# Reshaping a minibinder against RecX

We began with an 84-residue minibinder that laid its first helix across the regulatory protein RecX from Collinsella, with its second helix touching near the far end. Structures and outcomes alike were computed, not measured: each effect came from comparing predicted interfaces.

The target: MTLSMVELEVRLPDRKRASSSFSLNKPMAEVSCIMDGGRVREIVVPVRVGRVLMTDPLPLPLPEEEAFDAIHALEGRICFSVMTEMLSRRDYATGELRDKLKRYGYRDQEIDACLAKAADLRFIDDNRFAGYFIEERKRRGWGKRKIERELSLRGVSIEDIPGYPDEYFTDEDDLERACALLTRKSLPDDRAFEKLVRHLMGKGFSYGVAAQAARRRIDDSR

The starting binder: MEEVIKLTKDQMKILIRNTIIDVLLLWIRYKRLFKKGKMTKEEFEKKLDEIYEQYKKAVSIVAKEFKVDLKEAIEKEIKEKGLD

This is the structural model for those sequences.
């Protein structure tokens, strides 16, 4: 009826097998959970969780429910530690961080709790992330459309960014940036207007801005 | 001692970086107002000093732990990013 876990055995992934995996997700540790009734349950956990289970074992025996609760509590603590290691290297959008932790094998429940805690502690903030991302990418020569696409891919909703778009983009600023990009570019031998417009639109500028900048660049070459 | 609850080294790095970014974003906003003629040079410099003092106080314990001068770090980032 009420079973206890009496033993827990961890098998870390083989380094050779891990390097040949077709999966984009990180390899997992396998855990054999042995109950006092002879039943064995097999689960997988992130490698770091498995290593901690080996070096700091659970105080077995434990009732089955308490044993798995302890494993999931450990997973949550390790998930938060991994998350703060990642954040210490650079800032992340919330969605980007969630996707990476899922690929490391952490459960959605633990990830969501970690992200809520990180937001409460101000370790993550999509508005701060977006603001800096926009300013930094503008200096790299990205147009508004490309910046919007890349924010969306990271799960940032531009509707939620305070002051967007007017505090970040004006037609005058966009045109100035587009013109600066073309100053260093050699004029194409043929179909210069079309090629310059295509170049700028590939950088994320609107057709109107790209056309004006291309026209100015061609006129200035005279 | 209620102001510091045993932050890890990584957590302190996160808070310092986030503070630098917050100040930098405010700096960029005020720089735009100054360039548009909406703010005098004296008003701009005064606003920057107020921001530095407010954020310096807010993270002083973390900044001392890592021996970080917030104003110096912001000025270095501005120069490295070509914002001046």
């Amino acid at each position: 009826m009420t079973l206890s876990m009496v033993e827990l055995e961890v098998r870390l992934p083989d380094r050779k097998r891990a390097s040949s995996s077709f999966s984009l997700n990180k390899p997992m540790a396998e855990v054999s959970c042995i109950m006092d009734g002879g039943r064995v349950r097999e689960i997988v956990v992130p490698v770091r969780v498995g290593r901690v289970l080996m070096t700091d074992p659970l105080p077995l025996p434990l009732p089955e429910e308490e044993a798995f609760d302890a494993i999931h509590a450990l997973e949550g603590r390790i998930c938060f530690s991994v998350m703060t290691e990642m954040l210490s290297r650079r800032d992340y959008a919330t969605g980007e961080l969630r996707d990476k932790l899922k690929r490391y094998g952490y459960r959605d429940q633990e990830i969501d709790a970690c992200l809520a805690k990180a937001a409460d502690l101000r370790f993550i903030d999509d508005n701060r992330f977006a603001g800096y991302f926009i300013e930094e990418r503008k200096r790299r020569g990205w147009g508004k459309r490309k910046i919007e696409r890349e924010l969306s891919l990271r799960g940032v909703s531009i509707e939620d960014i305070p002051g967007y778009p007017d505090e970040y983009f004006t037609d005058e600023d966009d045109l100035e940036r587009a013109c600066a990009l073309l100053t260093r570019k050699s004029l194409p031998d043929d179909r210069a207007f079309e090629k310059l417009v295509r170049h700028l639109m590939g950088k994320g500028f609107s057709y109107g801005v790209a056309a004006q900048a291309a026209r100015r660049r061609i006129d200035d070459s005279r | 001692m209620e102001e510091v609850i045993k932050l890890t080294k990584d957590q302190m790095k996160i808070l310092i970086r986030n503070t630098i970014i917050d100040v930098l974003l405010l700096w960029i906003r005020y720089k735009r107002l100054f360039k548009k003629g909406k703010m005098t040079k004296e008003e701009f410099e005064k606003k920057l000093d107020e921001i530095y003092e407010q954020y310096k106080k807010a993270v002083s314990i973390v900044a001392k732990e890592f021996k970080v001068d917030l104003k110096e770090a912001i000025e270095k980032e501005i120069k490295e990013k070509g914002l001046d």

Along that first helix, binder Q11, I14 and L15 gathered around target F123, while binder R17 and N18 hydrogen-bonded to the target's backbone. Farther on, binder R29 and R32 formed salt bridges with target E167 and E135, respectively. In each round, a script made swaps in the running best binder.

## 1. F34→H and A58→L

With F34→H and A58→L, the modelled interaction got stronger. On binder helix 2, alanine 58 had made no lasting contact, whereas leucine reached target L121 and R122. Position 34 stayed off the interface. Added nonpolar packing was a plausible cause, though neither swap was tested alone. Both were carried forward.

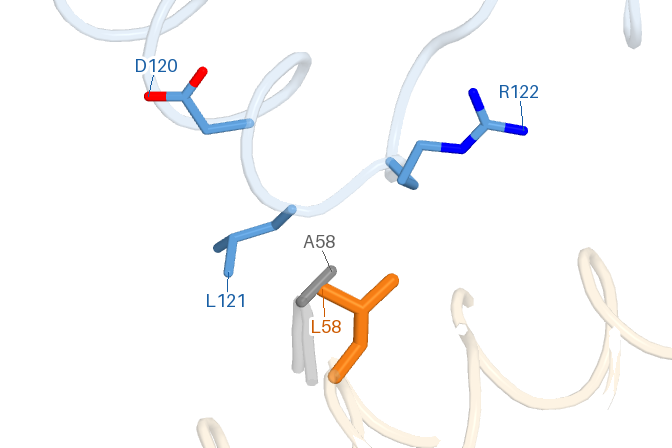
A58→L beside target D120, L121 and R122, with the old binder laid onto the new pose, the old side chain gray, the new one orange and target residues blue. Throughout, dashed lines are the polar contacts of just the one model drawn; a bond that most other predictions lack is treated as absent in the text.

## 2. E3→F and I61→M

E3→F and I61→M left the modelled interaction about the same. Glancing contacts became closer packing, with phenylalanine against target S81 and methionine against target L121. Extra contact evidently did not guarantee a gain, and the running best stood.

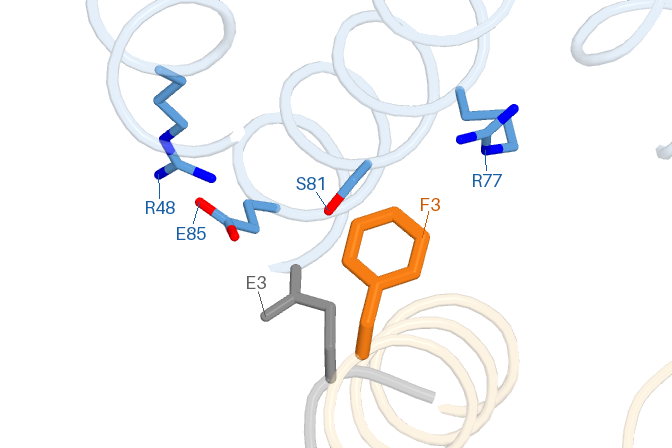
E3→F with target R48, R77, S81 and E85.

## 3. R17→N and D22→E

The pair R17→N and D22→E was computed to be neutral and was not kept. Shortening binder residue 17 removed its hydrogen bonds to the backbone of target L87 and R90. Meanwhile, the longer glutamate at 22 formed salt bridges with target R122 and R128, and binder E65 paired with target K117. Losses and gains may have cancelled.

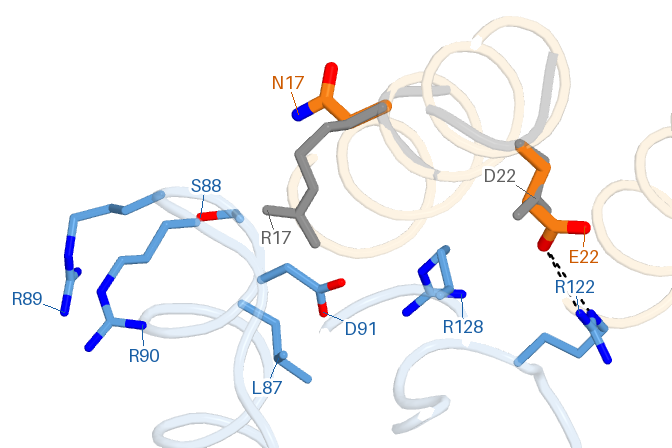
R17→N and D22→E with target L87 through D91, R122 and R128.

## 4. R17→Y and L58→G

After R17→Y and L58→G, the modelled interaction got weaker. Tyrosine lost arginine's backbone hydrogen bonds and only grazed target D91 and Y132. Glycine gave up the packing against target L121 and R122, and it also tends to loosen helices. Either swap could have been responsible, and both were dropped.

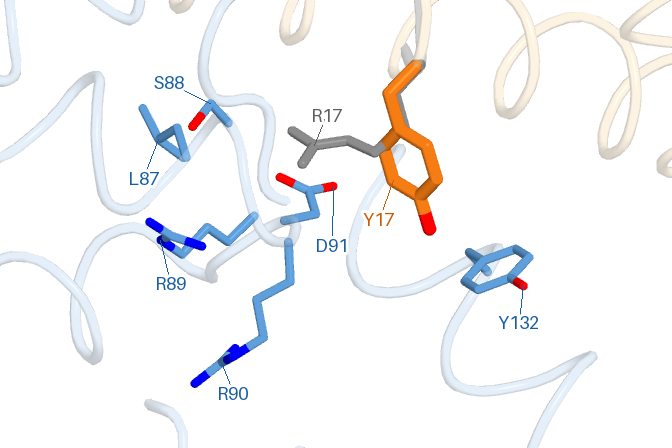
R17→Y with target L87 through D91 and Y132.

## 5. L25→F and Y55→W

L25→F with Y55→W was computed to be strongly unfavorable. On binder helix 1, leucine had rested against target R128, G131 and Y132; phenylalanine left R128 and extended to target E135 and Y168. On helix 2, tryptophan lost tyrosine's faint touch on target R122. The larger side chains may have fitted poorly, but the contacts did not explain so large a loss. Neither was kept.

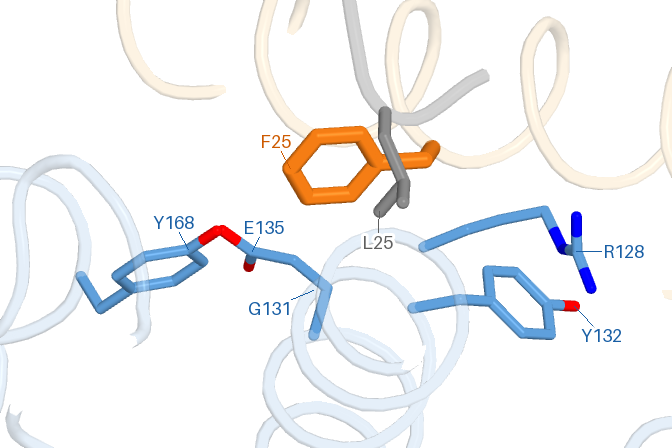
L25→F with target R128, G131, Y132, E135 and Y168.

## 6. E3→F and L15→F

Next came E3→F and L15→F, and the modelled interaction weakened. This time binder F3 found no stable partner. Position 15 lost its packing against target F123, and binder L25 slipped off target Y132, although helix 2 gained hydrogen bonds. Since E3→F had been tolerated in round 2, suspicion fell on the ring at 15. The running best remained.

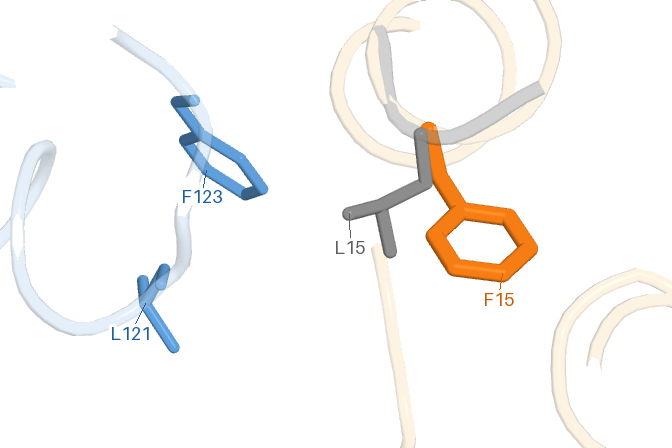
L15→F with target L121 and F123.

## 7. E3→Y and N18→P

Together, E3→Y and N18→P were computed to be unfavorable and were discarded. Tyrosine made no lasting contact. Proline still touched target R128 but lost asparagine's hydrogen bond to the backbone of target R122. The binder shifted, and its Q11 left target F123, as might be expected if proline distorted the middle of helix 1.

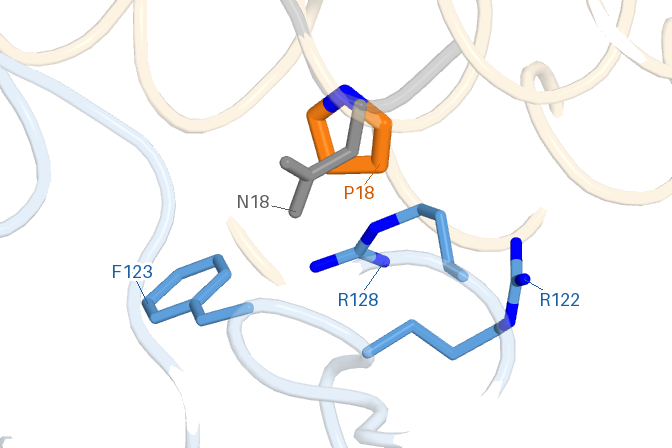
N18→P with target R122, F123 and R128.

## 8. I14→Y and L15→I

I14→Y and L15→I made the modelled interaction much weaker. Yet the partners were unchanged: binder residue 14 still met target T84, L87, S88 and F123, and residue 15 still met F123. The contacts alone gave no explanation, though tyrosine may have been too bulky for the space isoleucine filled. Both swaps were set aside.

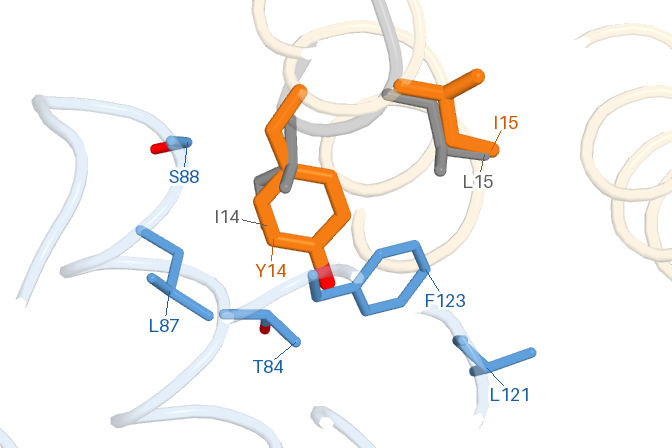
I14→Y and L15→I with target T84, L87, S88, L121 and F123.

## 9. I14→T and I21→V

With I14→T and I21→V, the modelled interaction held steady. Threonine kept only target F123 as a packing partner but added a hydrogen bond to the backbone of target S88, perhaps compensating. Valine preserved the contacts with target R128 and Y132. Smaller side chains seemed tolerable here, but the isoleucines stayed.

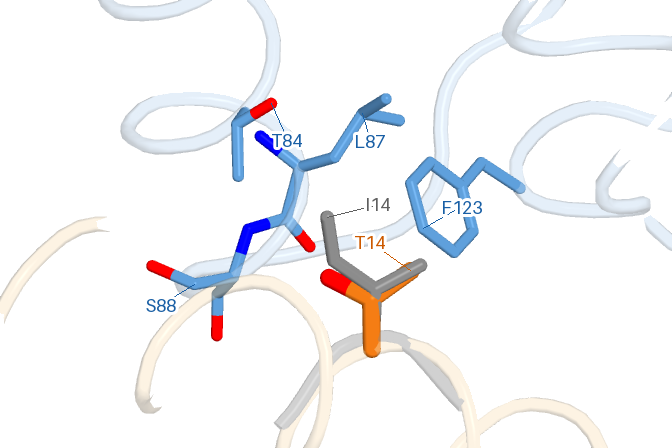
I14→T with target T84, L87, S88 and F123.

## 10. L33→F and K36→F

L33→F and K36→F made little computed difference. Late in binder helix 1, F33 leaned on target E167 as leucine had, while F36 lost lysine's marginal contact with target D166 and T170. Aromatic rings apparently offered this acidic patch nothing extra, and neither was adopted.

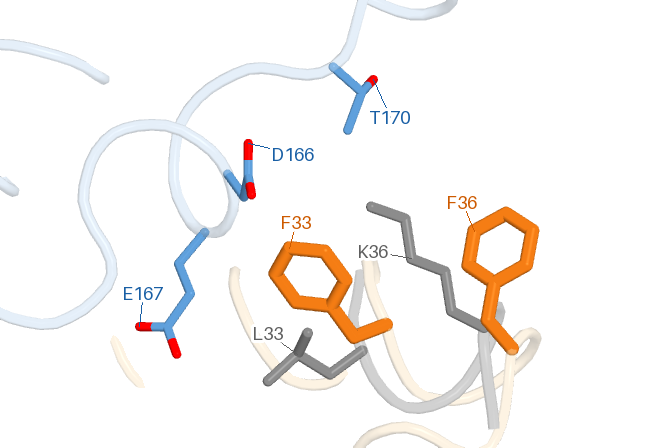
L33→F and K36→F with target D166, E167 and T170.

## 11. Q11→Y and Q54→K

The swaps Q11→Y and Q54→K were computed to be roughly neutral. Tyrosine retained target F123 and spread onto target F80 and T84. Lysine lay against target R122 as glutamine had, bringing a positive charge toward an arginine, which might have offset the broader packing. The running best was unchanged.

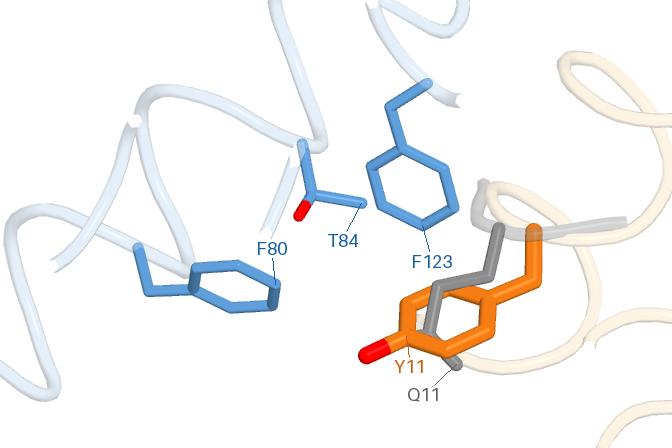
Q11→Y with target F80, T84 and F123.

## 12. N18→G and L33→E

Under N18→G and L33→E, the modelled interaction got weaker. Glycine lost the hydrogen bond to the backbone of target R122 and scarcely reached target R128. Glutamate lost leucine's contact with target E167, and binder L25 left target Y132. A floppier helix or repulsion between the glutamates could have contributed. Neither swap survived.

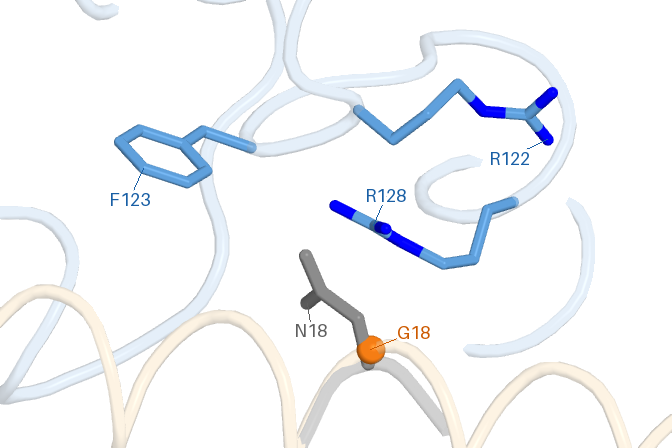
N18→G with target R122, F123 and R128.

## 13. D10→N and L58→A

D10→N with L58→A left the modelled interaction essentially unchanged. On binder helix 1, asparagine traded packing against target T84 for a hydrogen bond to target S88. Back at alanine, position 58 only brushed target L121. A gain at 10 might have masked a loss at 58, or both effects were small. The pair was not retained.

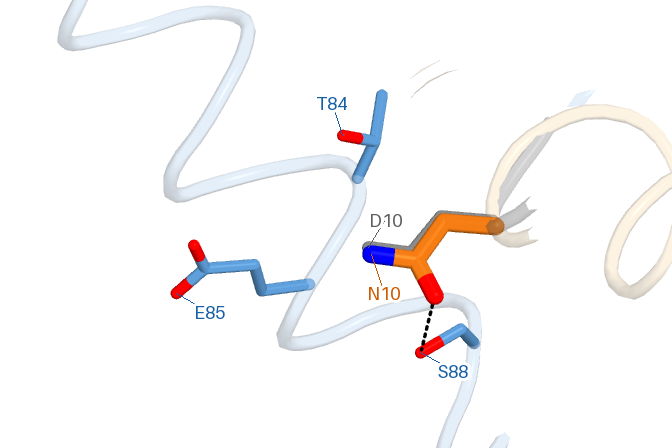
D10→N with target T84, E85 and S88.

## 14. D10→N and I28→K

D10→N with I28→K was computed to be favorable. Asparagine touched target T84 and S88, as aspartate had. Lysine kept isoleucine's contact with target E135, now offering a complementary charge, though it also approached the positive target R139. Elsewhere, binder I61 settled against target L121, and binder E65 and K76 formed salt bridges with target K117 and D56, while binder L25 left target Y132. Better charge matching may have helped, but the credit could not be divided. Both swaps entered the running best.

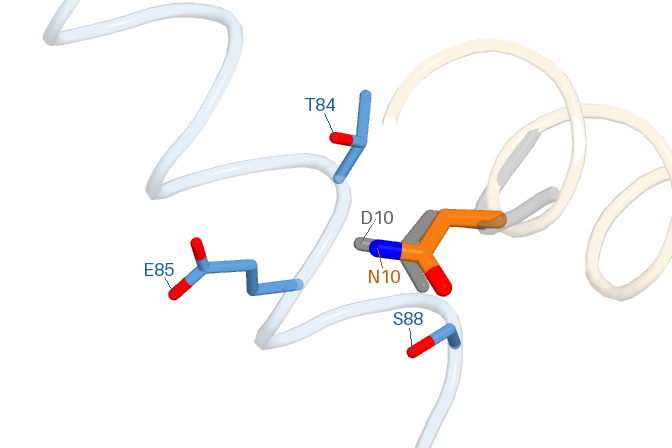
D10→N alongside target T84, E85 and S88.

## 15. L15→I and K28→R

Following L15→I and K28→R, the modelled interaction was about as strong as before, so neither was kept. Isoleucine maintained the contact with target F123, and arginine, like lysine, lay against target E135 and near R139. This tolerance for L15→I pointed to I14→Y as the likelier problem in round 8.

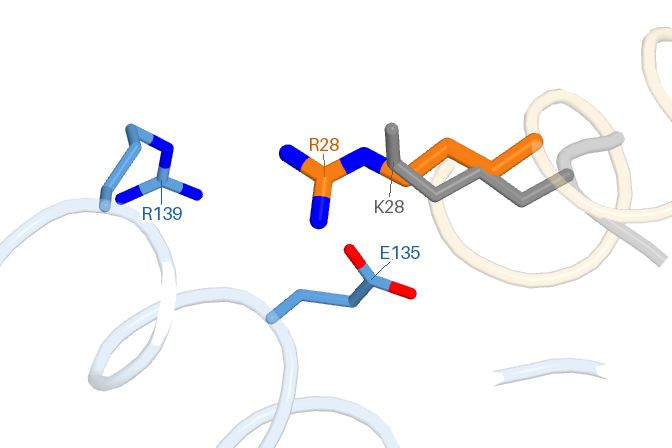
K28→R with target E135 and R139.

## 16. T8→F and E72→A

T8→F and E72→A made the modelled interaction stronger. Neither position, on binder helices 1 and 2 respectively, held a steady target contact before or after, so direct contacts did not explain it. Binder K6 now met target E85, albeit near the positive target R48, and binder K28 no longer sat close to target R139. A subtle change in how the helices sat was one possibility. Both swaps were carried forward.

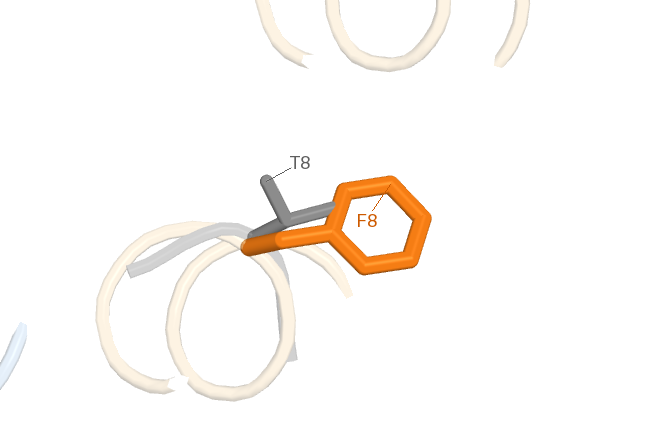
T8→F, with no target residue near enough to draw.

## 17. N18→A and E65→D

N18→A and E65→D were computed to have little effect and were not adopted. Aspartate preserved the salt bridge with target K117. Alanine stayed against target R128 but lost the hydrogen bond to the backbone of target R122. That bond therefore looked dispensable, suggesting that any harm from proline or glycine at 18 reflected their poor fit to a helix.

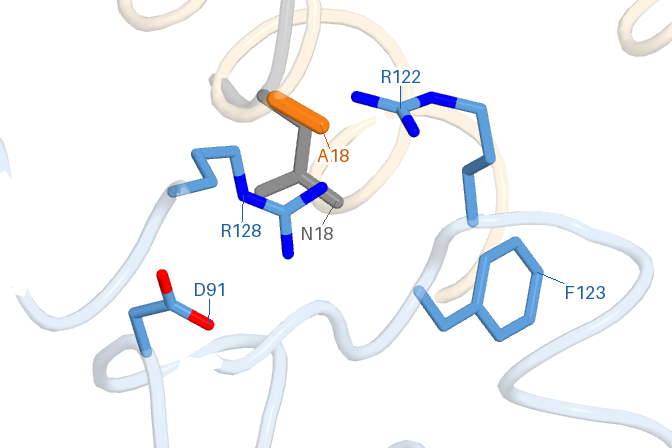
N18→A with target D91, R122, F123 and R128.

## 18. L25→M and R29→K

With L25→M and R29→K, the modelled interaction stayed level. Flexible methionine kept target G131 and exchanged target R128 for Y132 and E135. Lysine lost arginine's salt bridge to target E167, and binder R32 lost its hydrogen bond to that residue's backbone. New packing may have balanced those losses, and the running best stood.

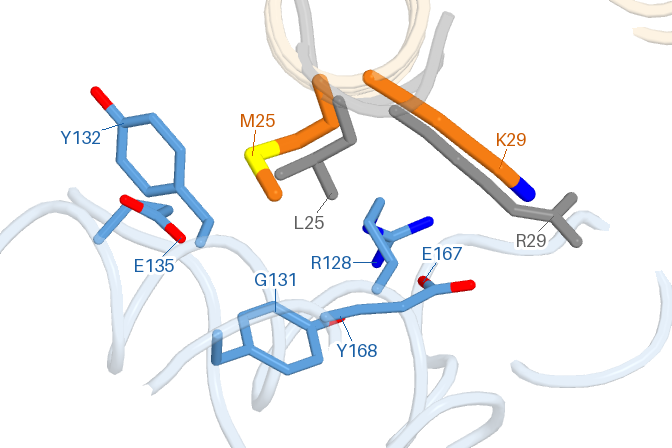
L25→M and R29→K with target R128, G131, Y132, E135, E167 and Y168.

## What RecX wanted from a binder

The overall best came from round 16 and carried T8→F, D10→N, I28→K, F34→H, A58→L and E72→A. Its modelled interaction was far stronger than the starting design's, and its interface was predicted with confidence.

Its sequence: MEEVIKLFKNQMKILIRNTIIDVLLLWKRYKRLHKKGKMTKEEFEKKLDEIYEQYKKLVSIVAKEFKVDLKAAIEKEIKEKGLD

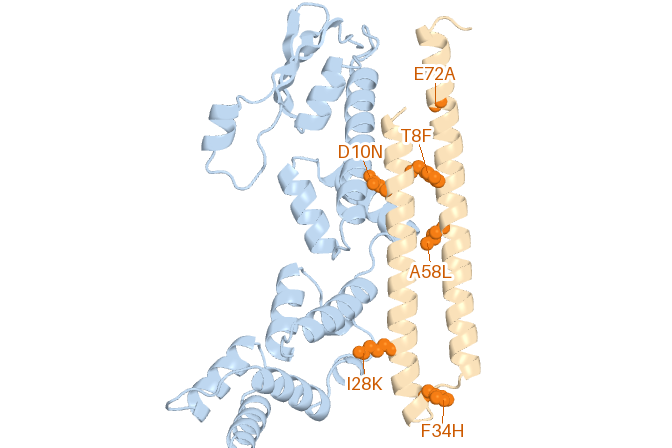
The final complex, with the target pale blue, the binder pale orange and side chains that differ from the start as orange spheres.

The predictions favored an intact first helix with modestly sized nonpolar side chains at its center: binder I14 and L15 against target F123, and binder I21 and L25 along target R128, G131 and Y132. Binder R17 and N18 bonded to the target's backbone, although both could be replaced in some pairings.

Around that center, they favored neutral N10 beside target S88 and complementary charges: binder K6 facing target E85, K28 facing target E135, and R29 and R32 facing target E167. Helix 2 added nonpolar L58 and I61 against target L121, an acid at 65 for target K117, and K76 for target D56.

The predictions disfavored designs with aromatic rings at binder positions 14, 15 or 25, or with proline or glycine at 18. Because every swap came with a partner, these preferences remained inferences, and whether any design really bound was unknown.